Designing an antibody Fv against gamma-glutamylcyclotransferase

The target, gamma-glutamylcyclotransferase from the TACK group, possibly one domain of it: MSRREHAVLEGFRLEFNKISSQNPREGYANIVRDPESVVEGILYEIEESDLRKLDKFKGYPSHYRRTRVYVKLDNGERVEAITYIAQPEKVKSGLRPSKEYLSHLLRGSDLLSKEYCEKLKRIPTL

The starting Fv, numbered sequentially along each chain: VH: EVQLQQSGAELVRAGSSVKMSCKASGYTFTDDYMNWVKQRPGQGLEWIGYINTDKGVSKYNEKFKGKTTLTVDKSSSTAYMQLRSLTSEDSAVYFCARTNSLTADNYFDYWGQGTTLTVSS VL: DIQMTQTTSSLSASLGDRVTISCRASQDILDNLNWYQQKPDGTVKLLIYYADILQSGVPSRFSGSGSGTDYSLTISNLEQEDIATYFCQQSLQFPWTFGGGTKLEIK

Here is the predicted structure of the unmutated complex.
Amino acid sequence: MSRREHAVLEGFRLEFNKISSQNPREGYANIVRDPESVVEGILYEIEESDLRKLDKFKGYPSHYRRTRVYVKLDNGERVEAITYIAQPEKVKSGLRPSKEYLSHLLRGSDLLSKEYCEKLKRIPTL
Amino acid sequence: EVQLQQSGAELVRAGSSVKMSCKASGYTFTDDYMNWVKQRPGQGLEWIGYINTDKGVSKYNEKFKGKTTLTVDKSSSTAYMQLRSLTSEDSAVYFCARTNSLTADNYFDYWGQGTTLTVSS
Amino acid sequence: DIQMTQTTSSLSASLGDRVTISCRASQDILDNLNWYQQKPDGTVKLLIYYADILQSGVPSRFSGSGSGTDYSLTISNLEQEDIATYFCQQSLQFPWTFGGGTKLEIK
């Protein structure tokens, strides 16, 4: 991974509604449509082999699929990016992330706004 | 069985208002965005807007802003669309159609049967 | 607004034919394209979403393809029940917009 920039995905909200095969109460990260929200994230430039590793980690295509989106960089530029979204049959309401899972996400949040990080810290966990 | 049952045909006078309904069954009503779509005779389809059925927050196509008010009644699993200041241009079939709010996908997976509105002078 | 164009408004074909319906977007829509079928009685169903994903319960003779600005719906082995008007729709940005429709008729 050679590129690492703060990026904003407009019109979506972060949810933890992708089911776990291990724990029926646990949810993994997903994005859902919400025109009044944004998702903050980090834009990476990666090799093809790294994409295949991410595919395996996400359980592509059975659990997640790839989708193309536009993200906005801090300079206002809009760039095309790939992200994962949960398959419709793998989402469920009422799930929560584990404390461990959320802490891993927060360790990668160094480029995100302070306000967004505080919002993430307030997400209820198992 | 997901079903969206719309209210019956309406014949109304120009200048008046009408409120039509879309009753949902067979799924959790508050897990959706309810969309409304207009089809004039011999014309294509126009997206009017949606309402978040849990929060009651609406988004409108700018073309229909001011003409249309979208509301929901969670206790009866019913979405409503009110059209005001009716003209002959409002004569059309109106569909309700849902989008799953638990996903990132934007498609209308279930449609109501349509409500025909006829505006007379 | 993103304009969606279906240049063929009416199409005639014979039973058993392979039929292709075209749709063009005024800009790249990143495969955010859906196909709907409207039967003569006015009922509407989703056929395909995200350009090429078949909706559950839709016969496999329907398929979608394309990318960027150019998309197609293909019906293989045309059946009587496929007589309908077909609409494409972009779901990348608001307002969501539809193509003008392609009415499929039997010769």
């Amino acid at each position: 991974m050679s590129r690492r920039e703060h990026a904003v995905l407009e019109g979506f909200r972060l949810e933890f509604n992708k089911i776990s095969s291990q724990n029926p109460r646990e949810g993994y990260a997903n994005i859902v449509r919400d025109p009044e929200s944004v998702v903050e994230g980090i834009l990476y430039e990666i090799e093809e082999s790294d994409l295949r590793k991410l595919d395996k980690f996400k359980g592509y295509p059975s659990h997640y699929r790839r989708t193309r989106v536009y993200v906005k960089l801090d300079n206002g530029e809009r760039v095309e990016a790939i992200t994962y979204i949960a398959q419709p049959e793998k989402v469920k309401s009422g799930l929560r992330p584990s404390k461990e899972y959320l802490s891993h996400l927060l360790r990668g949040s160094d480029l995100l706004s302070k306000e967004y990080c505080e919002k993430l810290k307030r997400i209820p966990t198992l | 069985e997901v079903q969206l049952q719309q209210s019956g045909a309406e014949l109304v006078r120009a200048g008046s208002s009408v409120k039509m309904s879309c009753k949902a069954s067979g799924y959790t009503f508050t897990d959706d965005y309810m969309n409304w779509v207009k089809q004039r005779p011999g014309q294509g389809l126009e997206w009017i807007g949606y309402i978040n059925t849990d929060k009651g927050v609406s988004k409108y196509n700018e073309k229909f802003k001011g003409k249309t008010t979208l509301t929901v009644d969670k206790s009866s699993s019913t979405a409503y669309m009110q059209l005001r200041s009716l003209t002959s241009e409002d004569s059309a079939v109106y569909f309700c159609a849902r989008t799953n709010s638990l996903t990132a996908d934007n498609y209308f997976d279930y449609w109501g049967q349509g409500t025909t509105l006829t505006v007379s002078s | 607004d993103i304009q969606m164009t279906q240049t063929t408004s009416s199409l005639s074909a014979s039973l058993g034919d392979r039929v292709t319906i075209s749709c063009r977007a005024s800009q790249d829509i990143l495969d955010n394209l859906n196909w709907y079928q409207q039967k003569p009685d006015g009922t509407v169903k989703l056929l395909i979403y995200y350009a090429d994903i078949l909706q559950s319960g839709v016969p496999s003779r329907f398929s979608g393809s394309g990318s960027g600005t150019d998309y197609s719906l293909t019906i293989s082995n045309l059946e009587q029940e496929d007589i309908a008007t077909y609409f494409c729709q972009q779901s990348l940005q608001f307002p969501w917009t539809f193509g003008g429709g392609t009415k499929l008729e039997i010769k």

All structures and binding outcomes here are computational predictions, and none has been measured.

Round 1 makes the change light-chain L30I in CDR-L1, where the leucine rests against target R68, V69, Y70 and E80. Predicted binding is far weaker than for the starting design, which remains the baseline. The variant cannot be placed reliably on the target. Isoleucine is as large and as hydrophobic as leucine but branches closer to the backbone, so shape probably matters on this stretch of target strand.

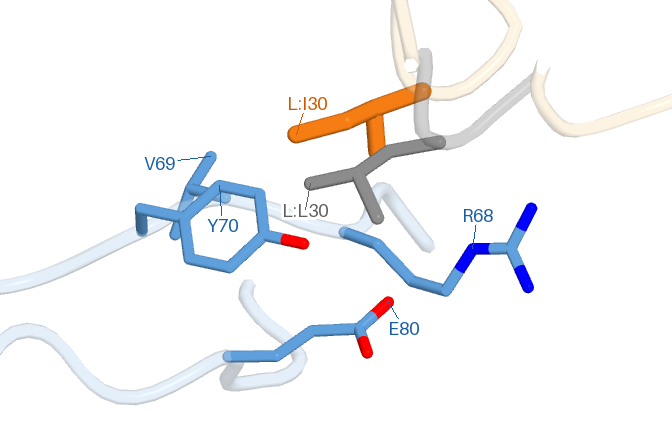
Light-chain L30I beside target R68, V69, Y70 and E80, with the old side chain gray, the new one orange and target residues blue. Each close-up shows one of several predicted models, with close polar atoms joined by dashes; the description keeps to bonds found in a majority of the models.

Round 2 tries heavy-chain D31E in CDR-H1, whose aspartate only grazes target S93. Predicted binding is improved, and D31E enters the baseline. The glutamate also just brushes S93, so the contacts do not explain the gain, although a longer side chain may reach this target loop more easily.

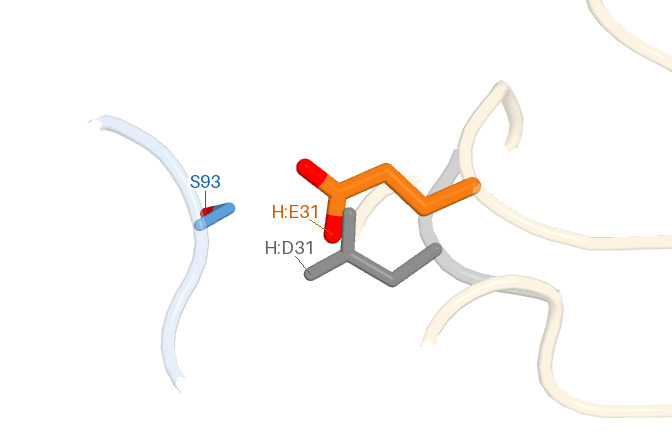
Heavy-chain D31E with target S93.

In round 3 the change is light-chain Y49R, at a framework tyrosine in faint contact with target R65 and P88. Predicted binding is greatly reduced, and the baseline stays. No trustworthy complex emerges. A positive charge near target R65 could be repelled, and the ring may also have been supporting the neighboring binder loops.

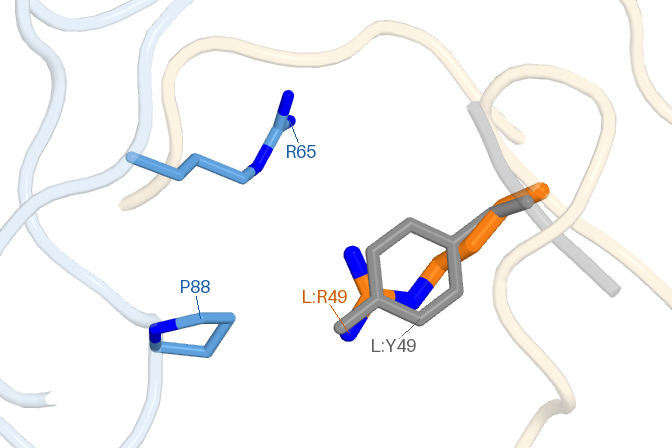
Light-chain Y49R with target R65 and P88.

Round 4 combines heavy-chain L102V + light-chain L30S + light-chain Y50E. In CDR-H3, the backbone of L102 hydrogen-bonds to target N17. Light-chain L30 covers the target patch from round 1, and Y50 in CDR-L2 lies against target R65 and T67, hydrogen-bonding to T67 and the backbone of R68. The combination has much weaker predicted binding and is dropped. Its position on the target is uncertain. Each change trims hydrophobic or aromatic surface, a plausible cost, but their effects cannot be separated.

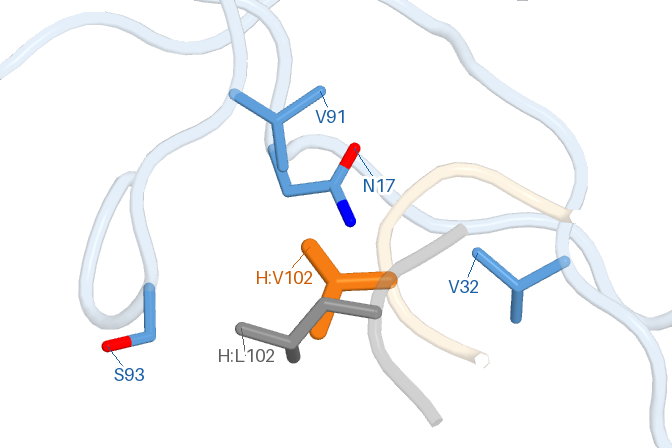
Heavy-chain L102V with target N17, V32, V91 and S93.

Round 5 tests heavy-chain L102G alone, at the leucine whose backbone bonds to target N17. Predicted binding is sharply reduced, so leucine stays. No dependable binding mode is found. Glycine could in principle make the same backbone bond, but its flexibility may leave CDR-H3 less able to hold the required shape.

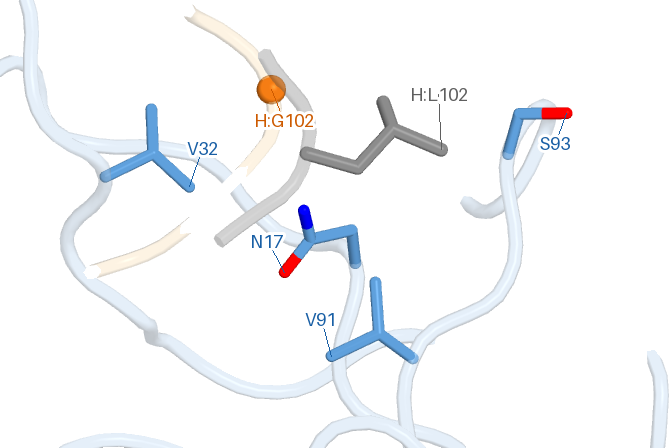
Heavy-chain L102G with target N17, V32, V91 and S93.

Round 6 stays in CDR-H3 with heavy-chain D105P, replacing an aspartate that forms a salt bridge with target R65. Here predicted binding is far weaker, and the baseline holds. The complex is too uncertain for its contacts to be read. Proline removes the negative charge, lacks a backbone NH and restricts the loop, and any of these could be responsible.

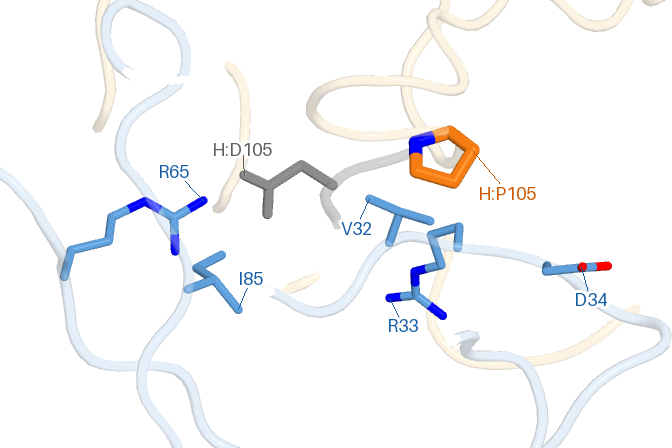
Heavy-chain D105P laid onto the earlier design's pose, with target V32, R33, D34, R65 and I85.

Round 7 brings together heavy-chain S101L + heavy-chain A104V + light-chain D28E. S101 lightly touches target V32. A104 nestles against target F12, I31 and I85, and its backbone hydrogen-bonds to target R33. D28 forms a salt bridge with target R68 while lying near the like-charged target E80. Predicted binding is greatly reduced, and none of the changes is kept. The variant finds no convincing placement. Every side chain grows, so crowding is possible, but this round cannot say where.

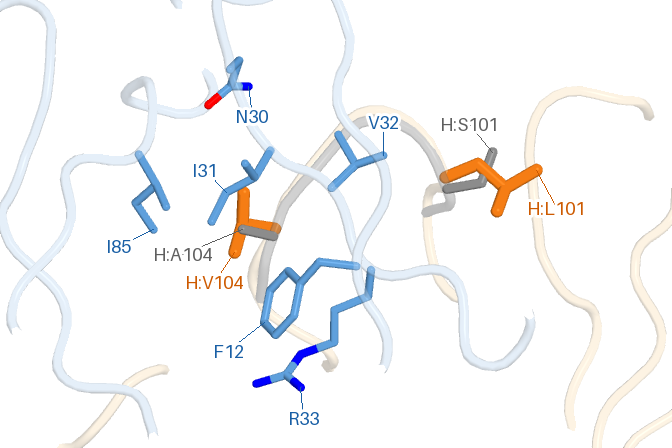
Heavy-chain A104V + S101L with target F12, N30, I31, V32, R33 and I85.

Round 8 makes heavy-chain Y50F in CDR-H2, where the tyrosine sits against target P35. Predicted binding is essentially unchanged, and the baseline keeps tyrosine. Phenylalanine meets P35 too. Aromatic faces pair well with proline rings, and the result suggests that the hydroxyl adds little in this design.

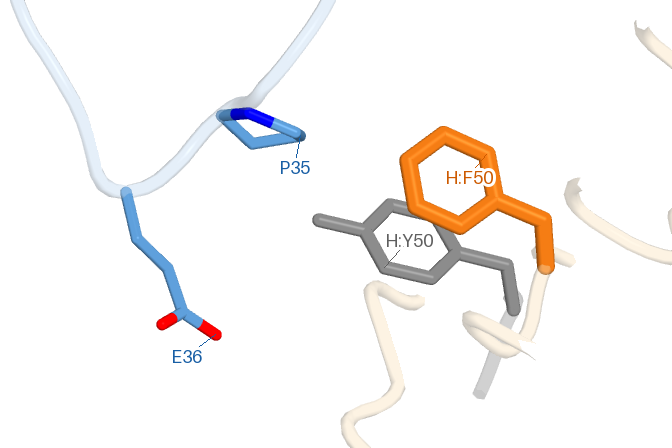
Heavy-chain Y50F with target P35 and E36.

Round 9 applies heavy-chain Y33S + light-chain D28W + light-chain Y50N. Y33, in CDR-H1, leans on target P35, D28 pairs with target R68, and Y50 packs and hydrogen-bonds along target R65, T67 and R68. Much weaker predicted binding leaves the baseline in place. No clear arrangement of the complex results. Losing the tyrosine rings and an acidic partner for arginine could all hurt, though no single change can be blamed.

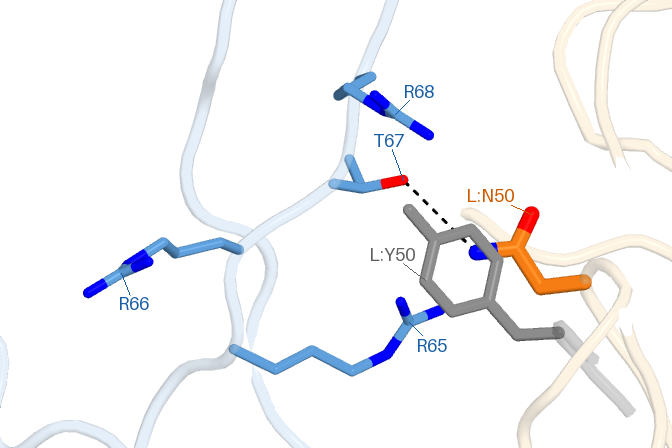
Light-chain Y50N with target R65, R66, T67 and R68.

Round 10 returns to the tyrosine against target P35 with heavy-chain Y50R. Predicted binding is reduced, and the change is set aside. The arginine forms a salt bridge with target E36 in place of the P35 contact, and the Fv shifts. Heavy-chain S101 gains a backbone hydrogen bond to target R13, heavy-chain T103 meets target V91, and light-chain Y50 bonds to target R33. However, T103 loses its backbone pairing with R33, and heavy-chain A104 leaves target I31 and I85. The new contacts apparently do not repay the loss of the ring and the unseating of CDR-H3.

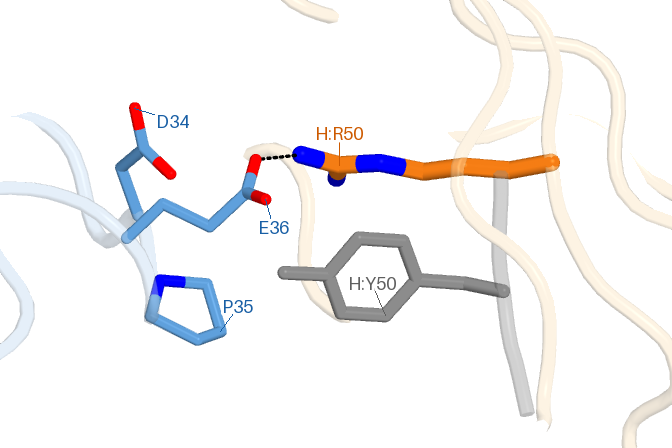
Heavy-chain Y50R with target D34, P35 and E36.

Round 11 isolates heavy-chain S101L, at the serine that skims target V32. Predicted binding is far weaker, so serine remains. Again the Fv cannot be docked with confidence. This change alone could account for round 7, leaving A104V and D28E unjudged. The serine's slight contact does not explain so large an effect; perhaps a branched hydrophobic group disturbs the loop.

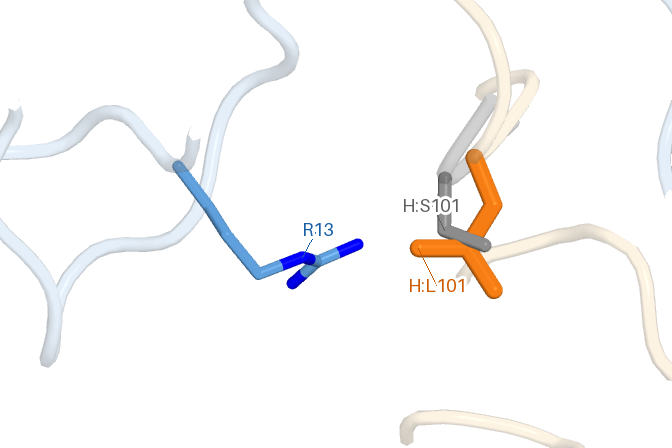
Heavy-chain S101L with target R13.

Round 12 tries light-chain L30D, at the leucine lying on target R68, V69, Y70 and E80. Predicted binding is sharply reduced, and the baseline is retained. There is no reliable model of the bound variant. Aspartate might pair with R68, but it gives up hydrophobic surface and brings negative charge near E80. Together with round 1, this suggests that the patch needs both the shape and the nonpolar character of leucine.

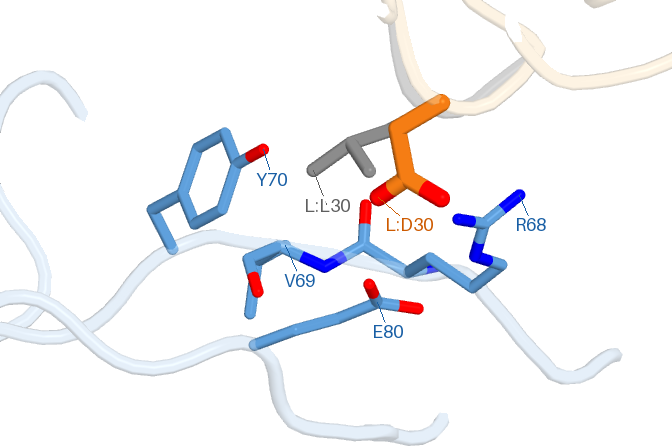
Light-chain L30D laid onto the earlier design's pose, with target R68, V69, Y70 and E80.

Round 13 makes heavy-chain N106W in CDR-H3, where the asparagine lies against target R33. Predicted binding is much stronger, and N106W joins D31E in the baseline. The tryptophan touches both R33 and target P35, and heavy-chain V57 gains contact with target E36. The broad indole ring suits the flat, charged end of arginine as well as the ring of proline, and spanning them probably explains the gain.

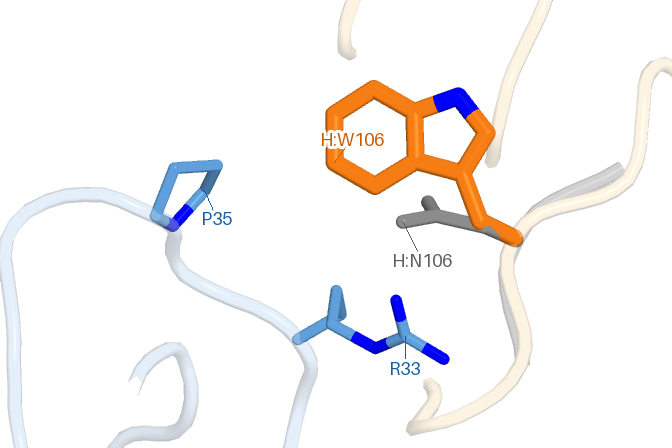
Heavy-chain N106W with target R33 and P35.

Round 14 tests heavy-chain S101Q, at a serine now marginally touching target R13, V32 and R33. Predicted binding is about the same, and the change is not adopted. Glutamine makes the same faint contacts. Light-chain N32 gains a hydrogen bond to target R33 and heavy-chain K55 moves away from the like-charged target R13, while heavy-chain T103 and A104 lose their packing on target P88 and F12, respectively. These effects may cancel. Size alone seems not to explain the leucine result, so polarity or shape may matter, though the baseline has changed since then.

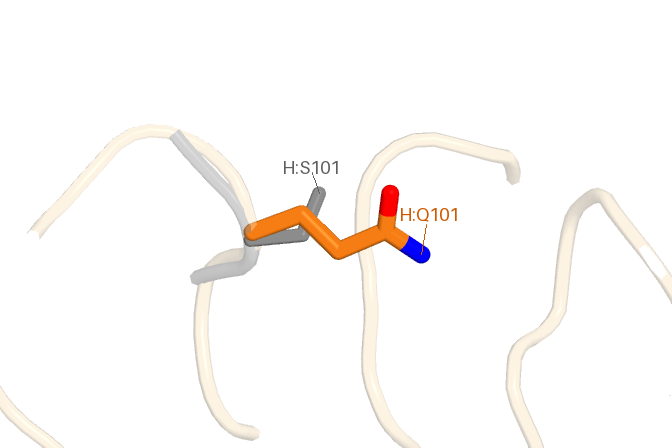
Heavy-chain S101Q, with no target residue close enough to be drawn.

Round 15 combines heavy-chain D32S + heavy-chain T103I + light-chain F94P. D32 has no lasting contact with the target. T103 pairs backbone to backbone with target R33 and rests on target P88, while F94 in CDR-L3 touches target P35. Predicted binding is stronger, and all three changes enter the baseline. S32 still makes no steady contact, and I103 and P94 keep their predecessors' contacts. Light-chain N32 gains a hydrogen bond to target R33, heavy-chain K55 is no longer near target R13, and heavy-chain Y33 loses its hold on target P35 and the R33 backbone. Isoleucine may suit the nonpolar P88 better than threonine does, but the gain cannot be assigned to one change.

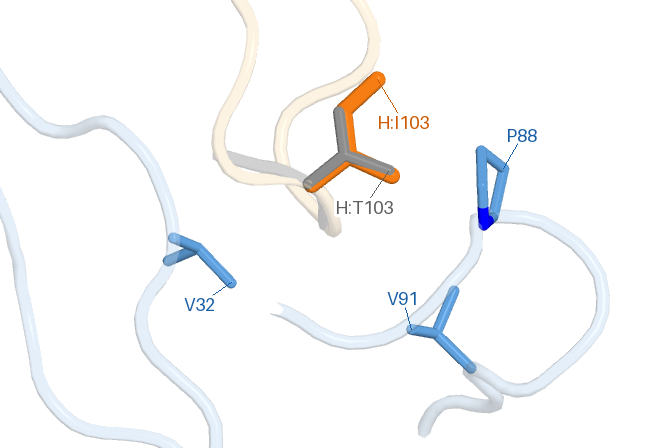
Heavy-chain T103I with target V32, P88 and V91.

Round 16 makes light-chain Y50H, at the tyrosine that lies on target R65 and T67 and hydrogen-bonds to T67 and the R68 backbone. Predicted binding is practically unchanged, and tyrosine stays. Histidine packs against R65 and hydrogen-bonds to R65 and T67. A smaller ring with polar atoms seems able to do much the same job.

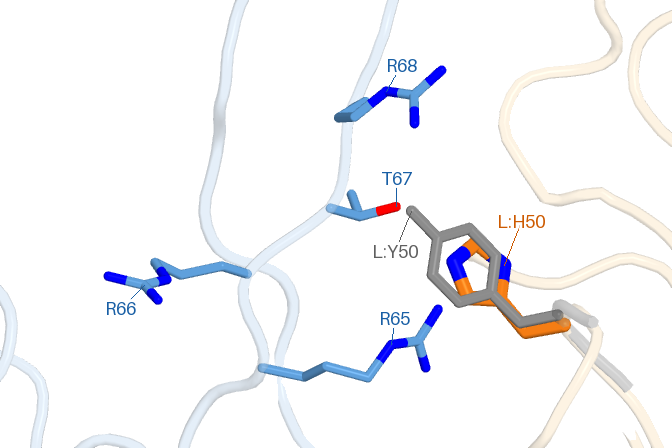
Light-chain Y50H with target R65, R66, T67 and R68.

Round 17 replaces that same tyrosine, packed and bonded along target R65, T67 and R68, with the change light-chain Y50W. Predicted binding is weaker, so the baseline stands. Tryptophan still covers R65 and T67 but makes no hydrogen bond to the target. Light-chain W96 gains contact with target P35, while light-chain D28 loses its salt bridge to target R68. Comparison with tyrosine and histidine suggests that this site rewards well-placed hydrogen bonds more than extra aromatic area.

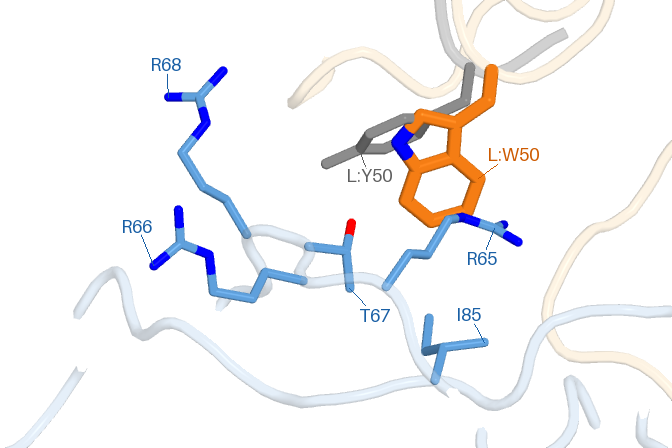
Light-chain Y50W with target R65, R66, T67, R68 and I85.

The best design overall comes from round 15 and carries heavy-chain D31E + D32S + T103I + N106W and light-chain F94P. Its predicted binding is far stronger than that of the start, and its interface is modelled with confidence.

The final sequence: VH: EVQLQQSGAELVRAGSSVKMSCKASGYTFTESYMNWVKQRPGQGLEWIGYINTDKGVSKYNEKFKGKTTLTVDKSSSTAYMQLRSLTSEDSAVYFCARTNSLIADWYFDYWGQGTTLTVSS VL: DIQMTQTTSSLSASLGDRVTISCRASQDILDNLNWYQQKPDGTVKLLIYYADILQSGVPSRFSGSGSGTDYSLTISNLEQEDIATYFCQQSLQPPWTFGGGTKLEIK

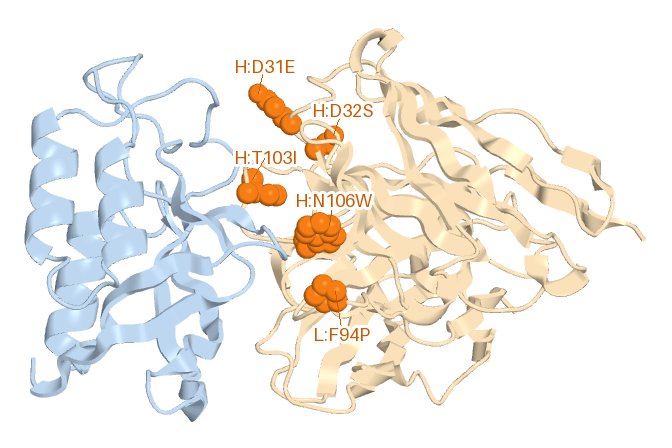
The whole final complex, with the target pale blue, the binder pale orange and side chains that differ from the start as orange spheres.

The predictions favor a binder that surrounds target R33 and P35. Heavy-chain W106, the source of the largest gain, spans both. Heavy-chain Y50, for which phenylalanine also serves, and light-chain P94 add packing on P35, while light-chain N32 and the backbones of light-chain S91 and heavy-chain I103 and A104 hydrogen-bond to R33. CDR-H3 appears to need its shape preserved, with L102 bonding to target N17, nonpolar I103 and A104 on target P88 and I85, and a polar residue at 101. At the edge, glutamate is preferred to aspartate at heavy-chain 31, and in the final model it hydrogen-bonds to target S93.

Along the target strand from R65 to Y70, the predictions favor acidic partners for the arginines, with heavy-chain D105 at R65 and light-chain D28 and D31 at R68. They also favor leucine at light-chain 30 and a hydrogen-bonding ring, tyrosine or histidine, at light-chain 50. They weigh against arginine at light-chain 49 or heavy-chain 50, isoleucine or aspartate at light-chain 30, tryptophan at light-chain 50, and leucine at 101, glycine at 102 or proline at 105 in the heavy chain.